The target is the pentacotripeptide-repeat region of a PRORP domain-containing protein from Gossypium.

Target sequence: MLKGLCKTGNTGRAVRFLRLMESRGYEPNIVAYNTILDCLCKNGLLKEALDLFSEVKVKGIRPDIFTYTCLIHGMCFGPAGGGNKAFE

Starting nanobody, numbered sequentially rather than by an antibody scheme: QVQLQESGGGLVQAGGSLRLSCAASGRTSSIKPMAWFRQTPGKEREFVAAIRLSDGRTLYADSVKGRLTISRGNAKNTVSLQMNVLKPDDTAVYYCAAFSLEGSVPPSYWGQGTQVTVSS

This is the structural model for those sequences.
Amino acid sequence: MLKGLCKTGNTGRAVRFLRLMESRGYEPNIVAYNTILDCLCKNGLLKEALDLFSEVKVKGIRPDIFTYTCLIHGMCFGPAGGGNKAFE
Amino acid sequence: QVQLQESGGGLVQAGGSLRLSCAASGRTSSIKPMAWFRQTPGKEREFVAAIRLSDGRTLYADSVKGRLTISRGNAKNTVSLQMNVLKPDDTAVYYCAAFSLEGSVPPSYWGQGTQVTVSS
């Protein structure tokens, strides 16, 4: 489900699906977060990706190598990523 | 192809400092960020720090913030990792990585790694 929504560019729907899971008592793991982060970064939505990454950290979920690889790839999509002051 | 060469590893006492360097050569014009990762025996490779070469913007893992500093080196397509107040837990093989926008999937390039050993 999440991967399908991300591949079609439905990033907003993917995030809403994650929130629905949480509201139904499901606790997303790092794999679910990484899937959304990868989607956001590949679609050039670095600010949104960084916001979600902040949430991962606040919840005490430990980022892994895939988490950081997604964010690093987001840096590759040009100066739009440079406008997000929260990145540092 | 891109080749990455790390240098600066070695043995150091706890509380000491080391400075690692990594130079990229080859088809480097497409490289955007460079990064450091590390790996301890029996554990997965762990992100340390990344820097965007164009403007020096950085990203750090929480575990190293404040002690390890990534910066652009003196030479083009060179980065360094300043490692201060080293602890035995910092003992690892440190890998340089480079990221570019090539083809259908952005490839990442890895160096061979340099050993850092922190004695108590």

Every structure and binding outcome here comes from computation, and nothing has been measured.

The first step is F99→V in the binder's CDR3, after which it is predicted to bind about as before. The starting design has no reliably modelled pose, so there are no old contacts to compare. The smaller valine rests against target H73 without evident benefit, and the starting design remains the current lead.

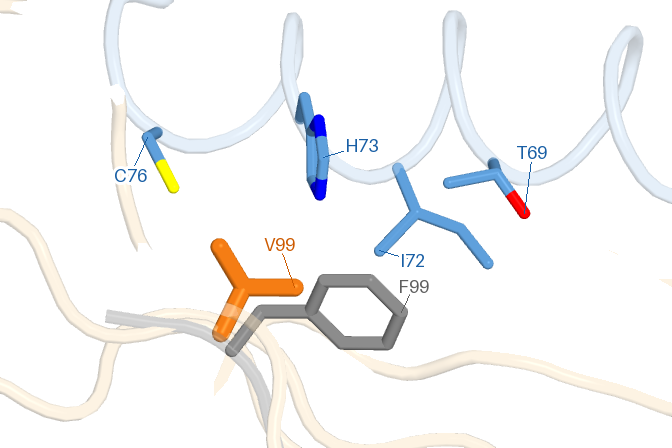
F99→V near target T69, I72, H73 and C76, with the old side chain gray, the new one orange and target residues blue. In every panel, a dashed line is a polar contact in that particular model; some don't hold up in repeat predictions, and the text doesn't count them.

With A50→L and R52→Q in place in CDR2, predicted binding falls. One mutation adds bulk and the other removes a positive charge, but neither design docks convincingly, so the cause is unclear. Both are dropped.

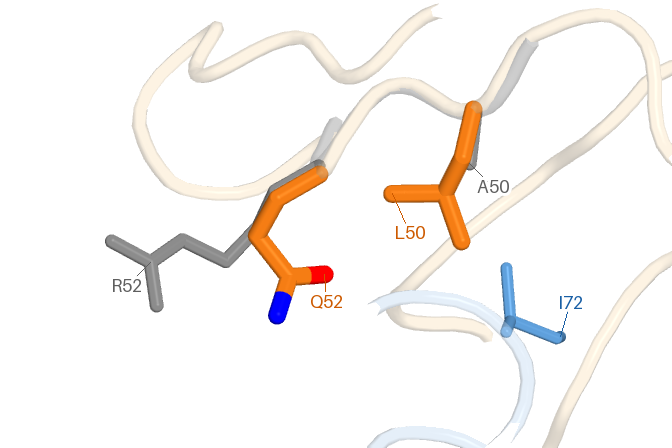
A50→L and R52→Q with target I72, the old binder overlaid on the new pose.

The L59→N variant, set against the current lead, is a weaker predicted binder. A hydrophobic CDR2 side chain becomes polar, but without a dependable pose no contact explains the result. L59 stays.

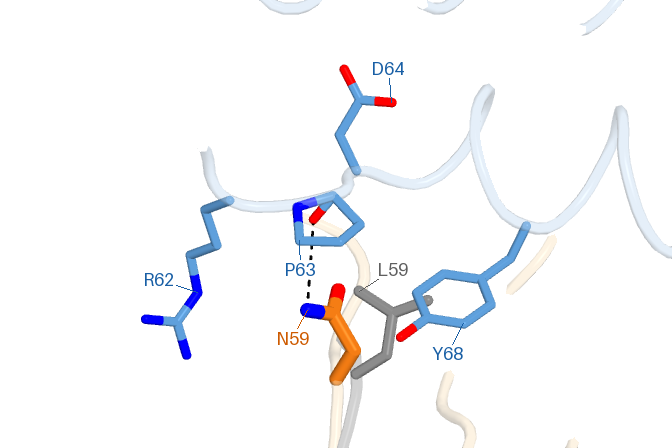
L59→N with target R62, P63, D64 and Y68, the old binder overlaid on the new pose.

What the CDR1 pair K32→F and P33→M does to predicted binding is reduce it. Two large hydrophobic side chains leave the docking as uncertain as before, and their effects cannot be separated. Neither is kept.

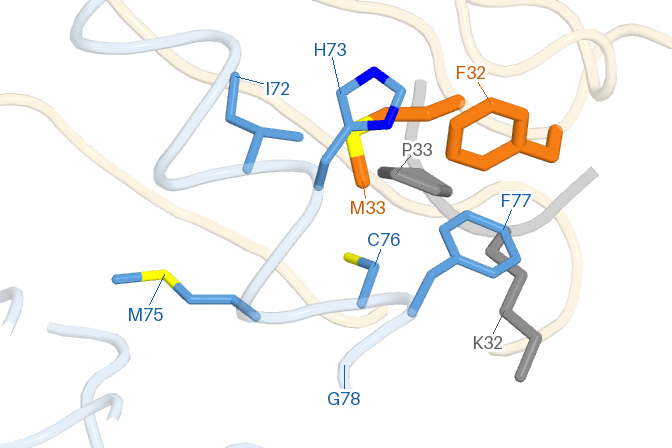
K32→F and P33→M near target I72, H73, M75, C76 and F77.

Following R57→L in CDR2, predicted binding is enhanced. The binder now settles into a credible pose, with its L57 against target L50. A leucine plausibly suits that nonpolar neighbor better than a long, charged arginine does. This variant becomes the current lead.

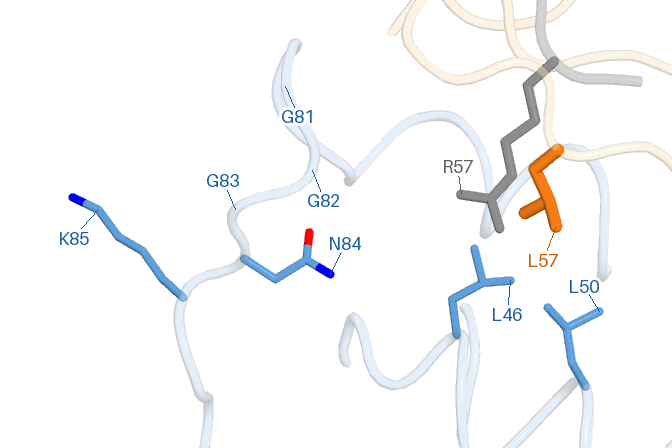
R57→L near target L46, L50 and the stretch from G81 to K85.

After R52→K in CDR2, the binder is expected to bind more loosely. Arginine lies against target M75, whereas lysine only grazes M75 and F77. The charge is unchanged, which suggests that arginine's reach and flat end matter. A close approach of like charges, binder K65 and target K57, also disappears, but evidently does not compensate. R52 stays.

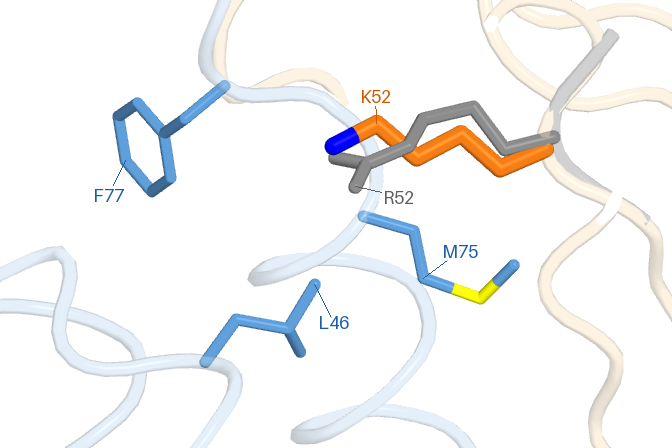
R52→K with target L46, M75 and F77, the old binder overlaid on the new pose.

With P33→A in CDR1 and P106→V in CDR3, computed binding rises. Both sites actually give up contact: P33 sits against target M75 and C76 while A33 just brushes I72 and C76, and V106 loses the proline's contact with target H73.

The gains lie elsewhere. Binder F37 meets target T69, and binder V105 makes a backbone hydrogen bond to T69 and touches target C70. Removing rigid prolines may let the loops settle differently, though neither mutation can be credited alone. Both are carried forward.

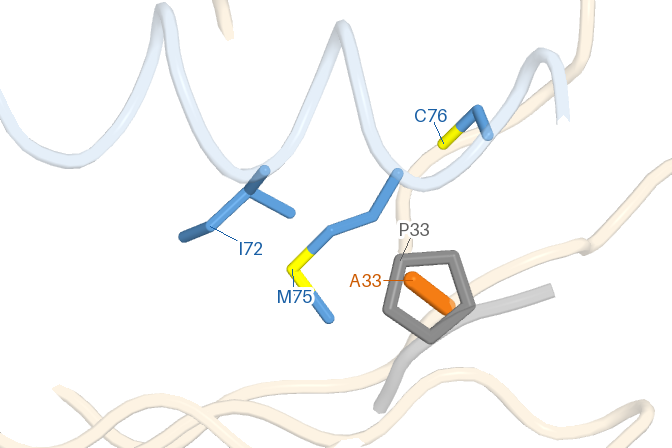
P33→A near target I72, M75 and C76.

The CDR2 variant with I51→L and R52→H is predicted to be a far weaker binder than the current lead. L51 loses isoleucine's faint contact with target M75. Like the arginine in the current lead, H52 lies against M75 and hydrogen-bonds to its backbone, and it also reaches C76. However, the pose moves, parting binder F37 from target T69 and binder V105 from target C70. That wider disturbance may be the cost, and the pair is discarded.

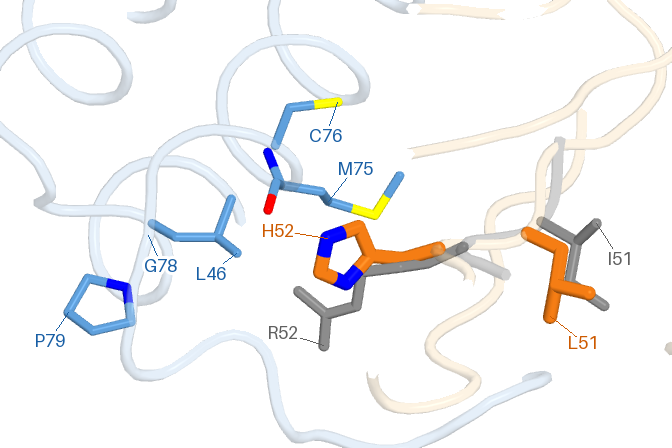
I51→L and R52→H near target L46, M75, C76, G78 and P79.

The expected effect of L57→G on binding is to reduce it. In the current lead, binder L57 now leans on target M75. Glycine has no side chain to do so and only skims target F87. The pose changes and brings binder L59 against F87, apparently too little to replace the lost packing. L57 is retained.

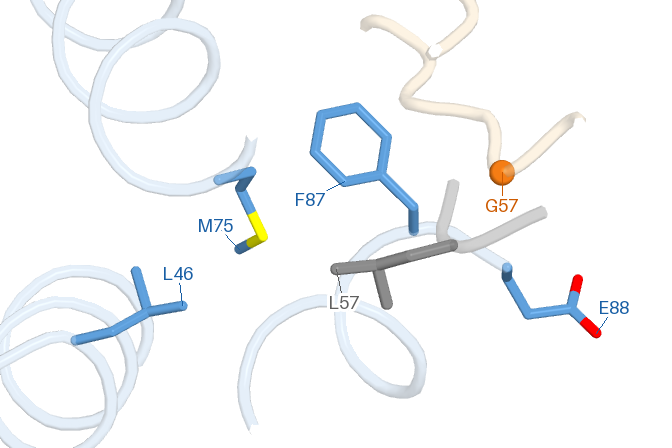
L57→G near target L46, M75, F87 and E88.

Following A50→G, predicted binding is essentially unaltered. Removing the methyl group loosens this position's contact with target I72, while binder L59 gains contact with I72 and binder F99 with target H73. These changes may cancel out, and the current lead keeps A50.

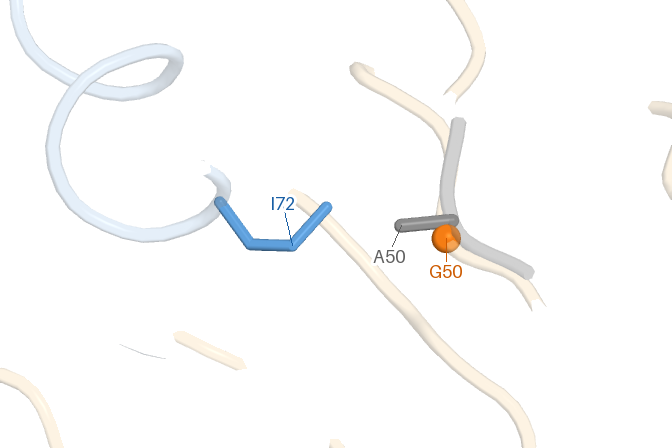
A50→G beside target I72.

After R52→K, now tried in the background containing A33 and V106, the binder is again predicted to bind more loosely. Lysine preserves both the packing against target M75 and the hydrogen bond to its backbone, although the binder shifts position. The local contacts do not explain the loss, and arginine is kept.

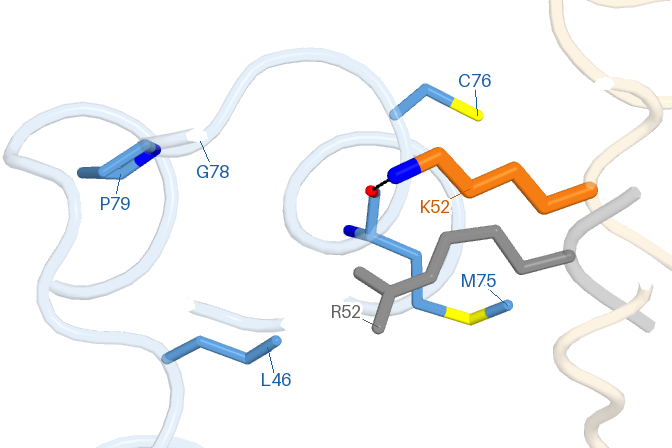
R52→K near target L46, M75, C76, G78 and P79.

With R52→Y in place, modelled binding falls sharply. Where arginine holds target M75 through packing and a backbone hydrogen bond, the tyrosine variant has no trustworthy pose at all. A rigid ring probably cannot reproduce arginine's fit at the end of this target helix. The mutation is rejected.

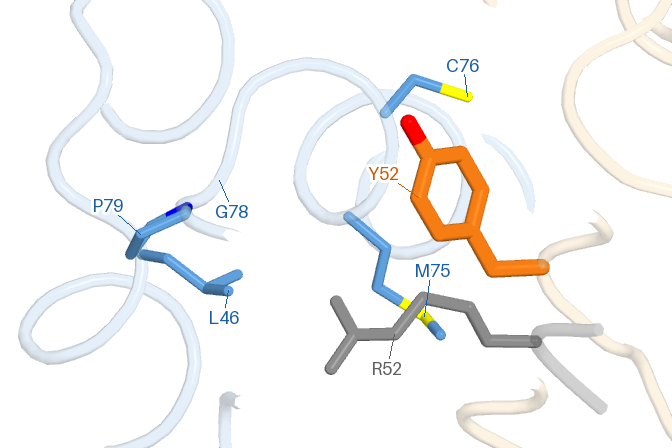
R52→Y near target L46, M75, C76, G78 and P79.

The variant with A50→N and R52→H, set against the current lead, is a much weaker predicted binder. The old contacts with target I72 and M75 give way to uncertain docking. A polar asparagine may sit poorly against I72, and both variants containing H52 fare badly, but neither mutation is tested alone. Both are set aside.

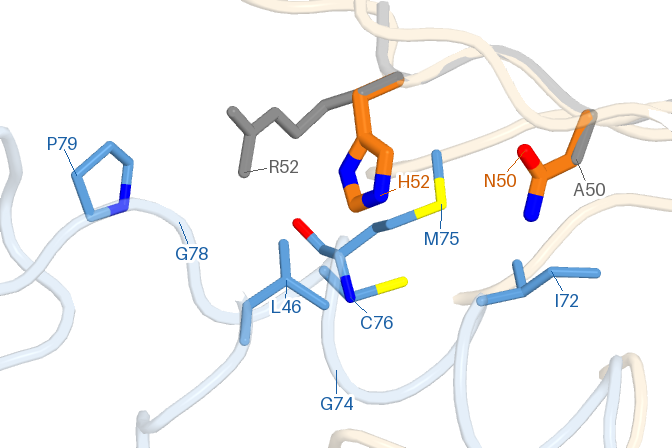
A50→N and R52→H near target I72, M75 and C76, the variant overlaid on the earlier pose.

What V105→S in CDR3 does to predicted binding is essentially nothing. Valine touches target C70 and H73 and makes a backbone hydrogen bond to T69, whereas serine has no lasting contact. The contacts do not explain this tolerance, a reminder that a well-connected residue need not be essential. V105 remains.

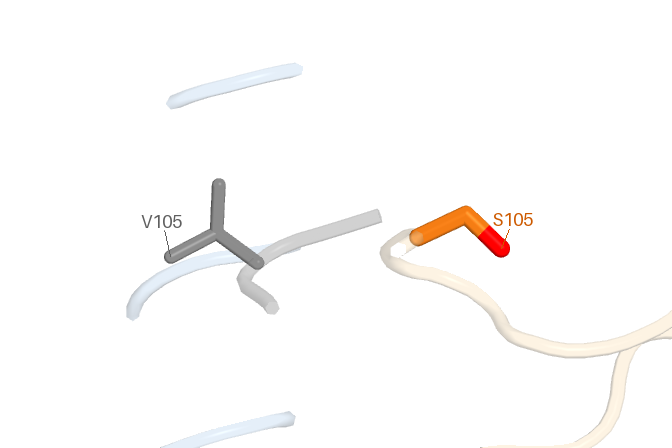
V105→S with the old binder overlaid on the new pose and no target residue near enough to draw.

Following F99→L, computed binding is greatly reduced. Phenylalanine spans target T69 and I72, about a helical turn apart, while leucine reaches only I72. The broad ring seems important in this pose and is kept. The earlier tolerance of valine here may reflect a starting design with no settled interface to lose.

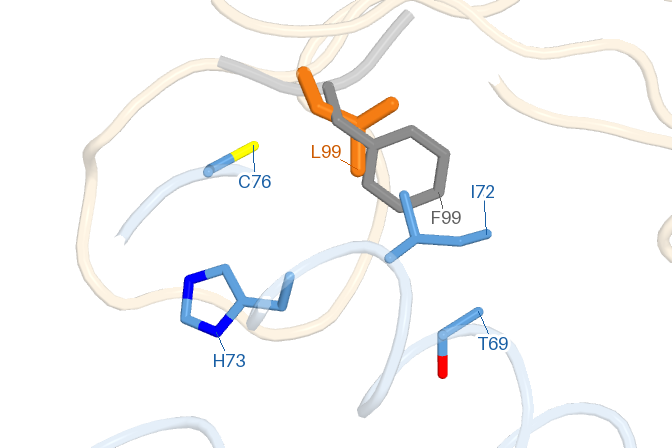
F99→L near target T69, I72, H73 and C76.

After S104→G in CDR3, the binder is predicted to bind tighter. Both residues make only glancing contact with target H73, but nearby binder L101 gains a backbone hydrogen bond to that histidine. Glycine's flexibility may allow the loop to adopt the necessary shape. G104 joins the current lead.

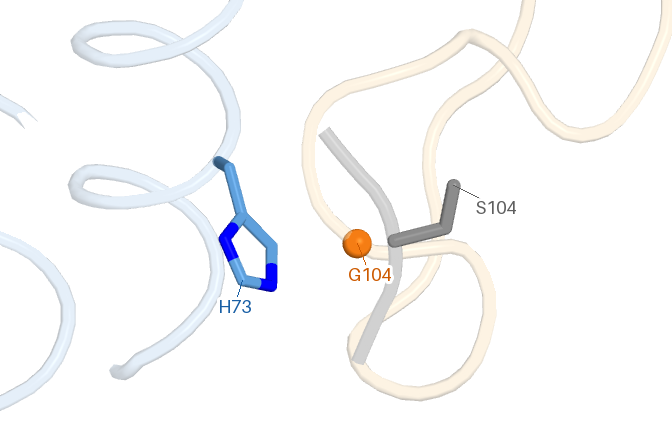
S104→G beside target H73.

With A33→V in place in CDR1, predicted binding rises. Alanine scarcely reaches target I72 and C76, whereas valine fits against both and against M75. Filling this hydrophobic patch appears to outweigh two costs: binder L101 loses its hydrogen bond to target H73, and binder K65 again approaches the like charge of target K57. V33 is carried forward.

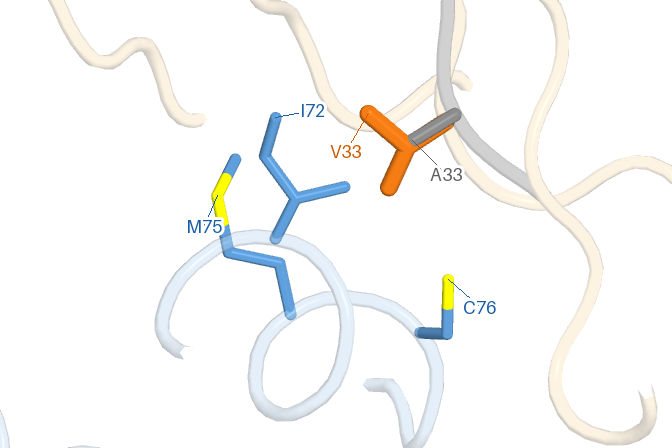
A33→V near target I72, M75 and C76.

The V33→Y variant is expected to be a far weaker binder than the current lead. Valine's snug contact with target I72, M75 and C76 is lost, and no reliable pose emerges. Tyrosine is probably too large for the site, so V33 stays.

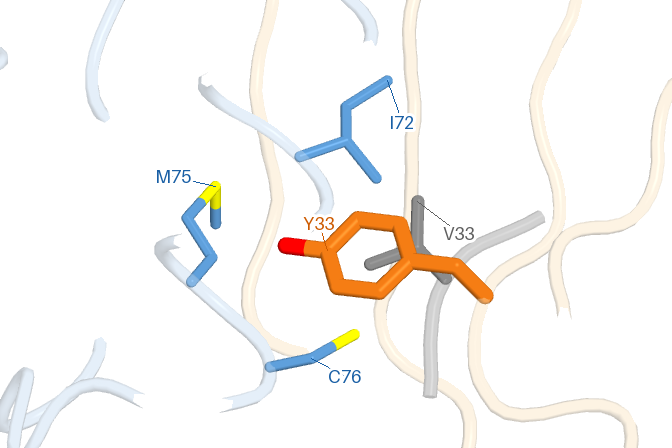
V33→Y near target I72, M75 and C76.

The best design overall carries P33→V, R57→L, S104→G and P106→V. It has a confidently modelled interface and is predicted to bind far better than the starting nanobody.

Final sequence: QVQLQESGGGLVQAGGSLRLSCAASGRTSSIKVMAWFRQTPGKEREFVAAIRLSDGLTLYADSVKGRLTISRGNAKNTVSLQMNVLKPDDTAVYYCAAFSLEGGVVPSYWGQGTQVTVSS

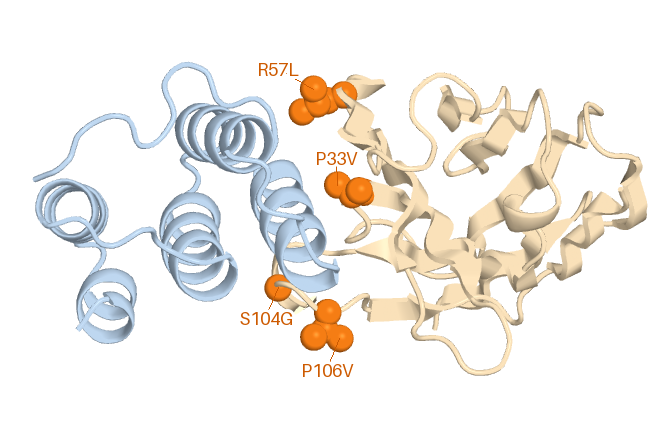
The whole final complex, with the target pale blue, the binder pale orange and side chains that differ from the start as orange spheres.

The predictions favor a binder that covers the target's helical surface from I65 to F77 with hydrophobic side chains, especially around I72, M75 and C76. Binder position 33 does best with a compact, branched valine, position 57 with a leucine against target M75, and position 99 with a phenylalanine bridging target T69 and I72. Position 52 favors arginine, which lies along target M75 and G78 and hydrogen-bonds to the M75 backbone. In CDR3, glycine is preferred to serine at 104, while valine at 106 is supported only as part of a pair.

Around this core, binder F37 meets target I65, and binder F47, A50 and L59 together cover target Y68, L71, I72 and M75. Binder K32 and L101 flank target C76, and binder D62 forms a salt bridge with target K57. Most of these contacts are not tested individually, and those of binder A50 and V105 can be trimmed with little predicted effect.

The models argue against replacing binder R52, even with lysine, and against a bulky ring at 33, glycine at 57, asparagine at 59, or shrinking F99 to leucine once the pose is established.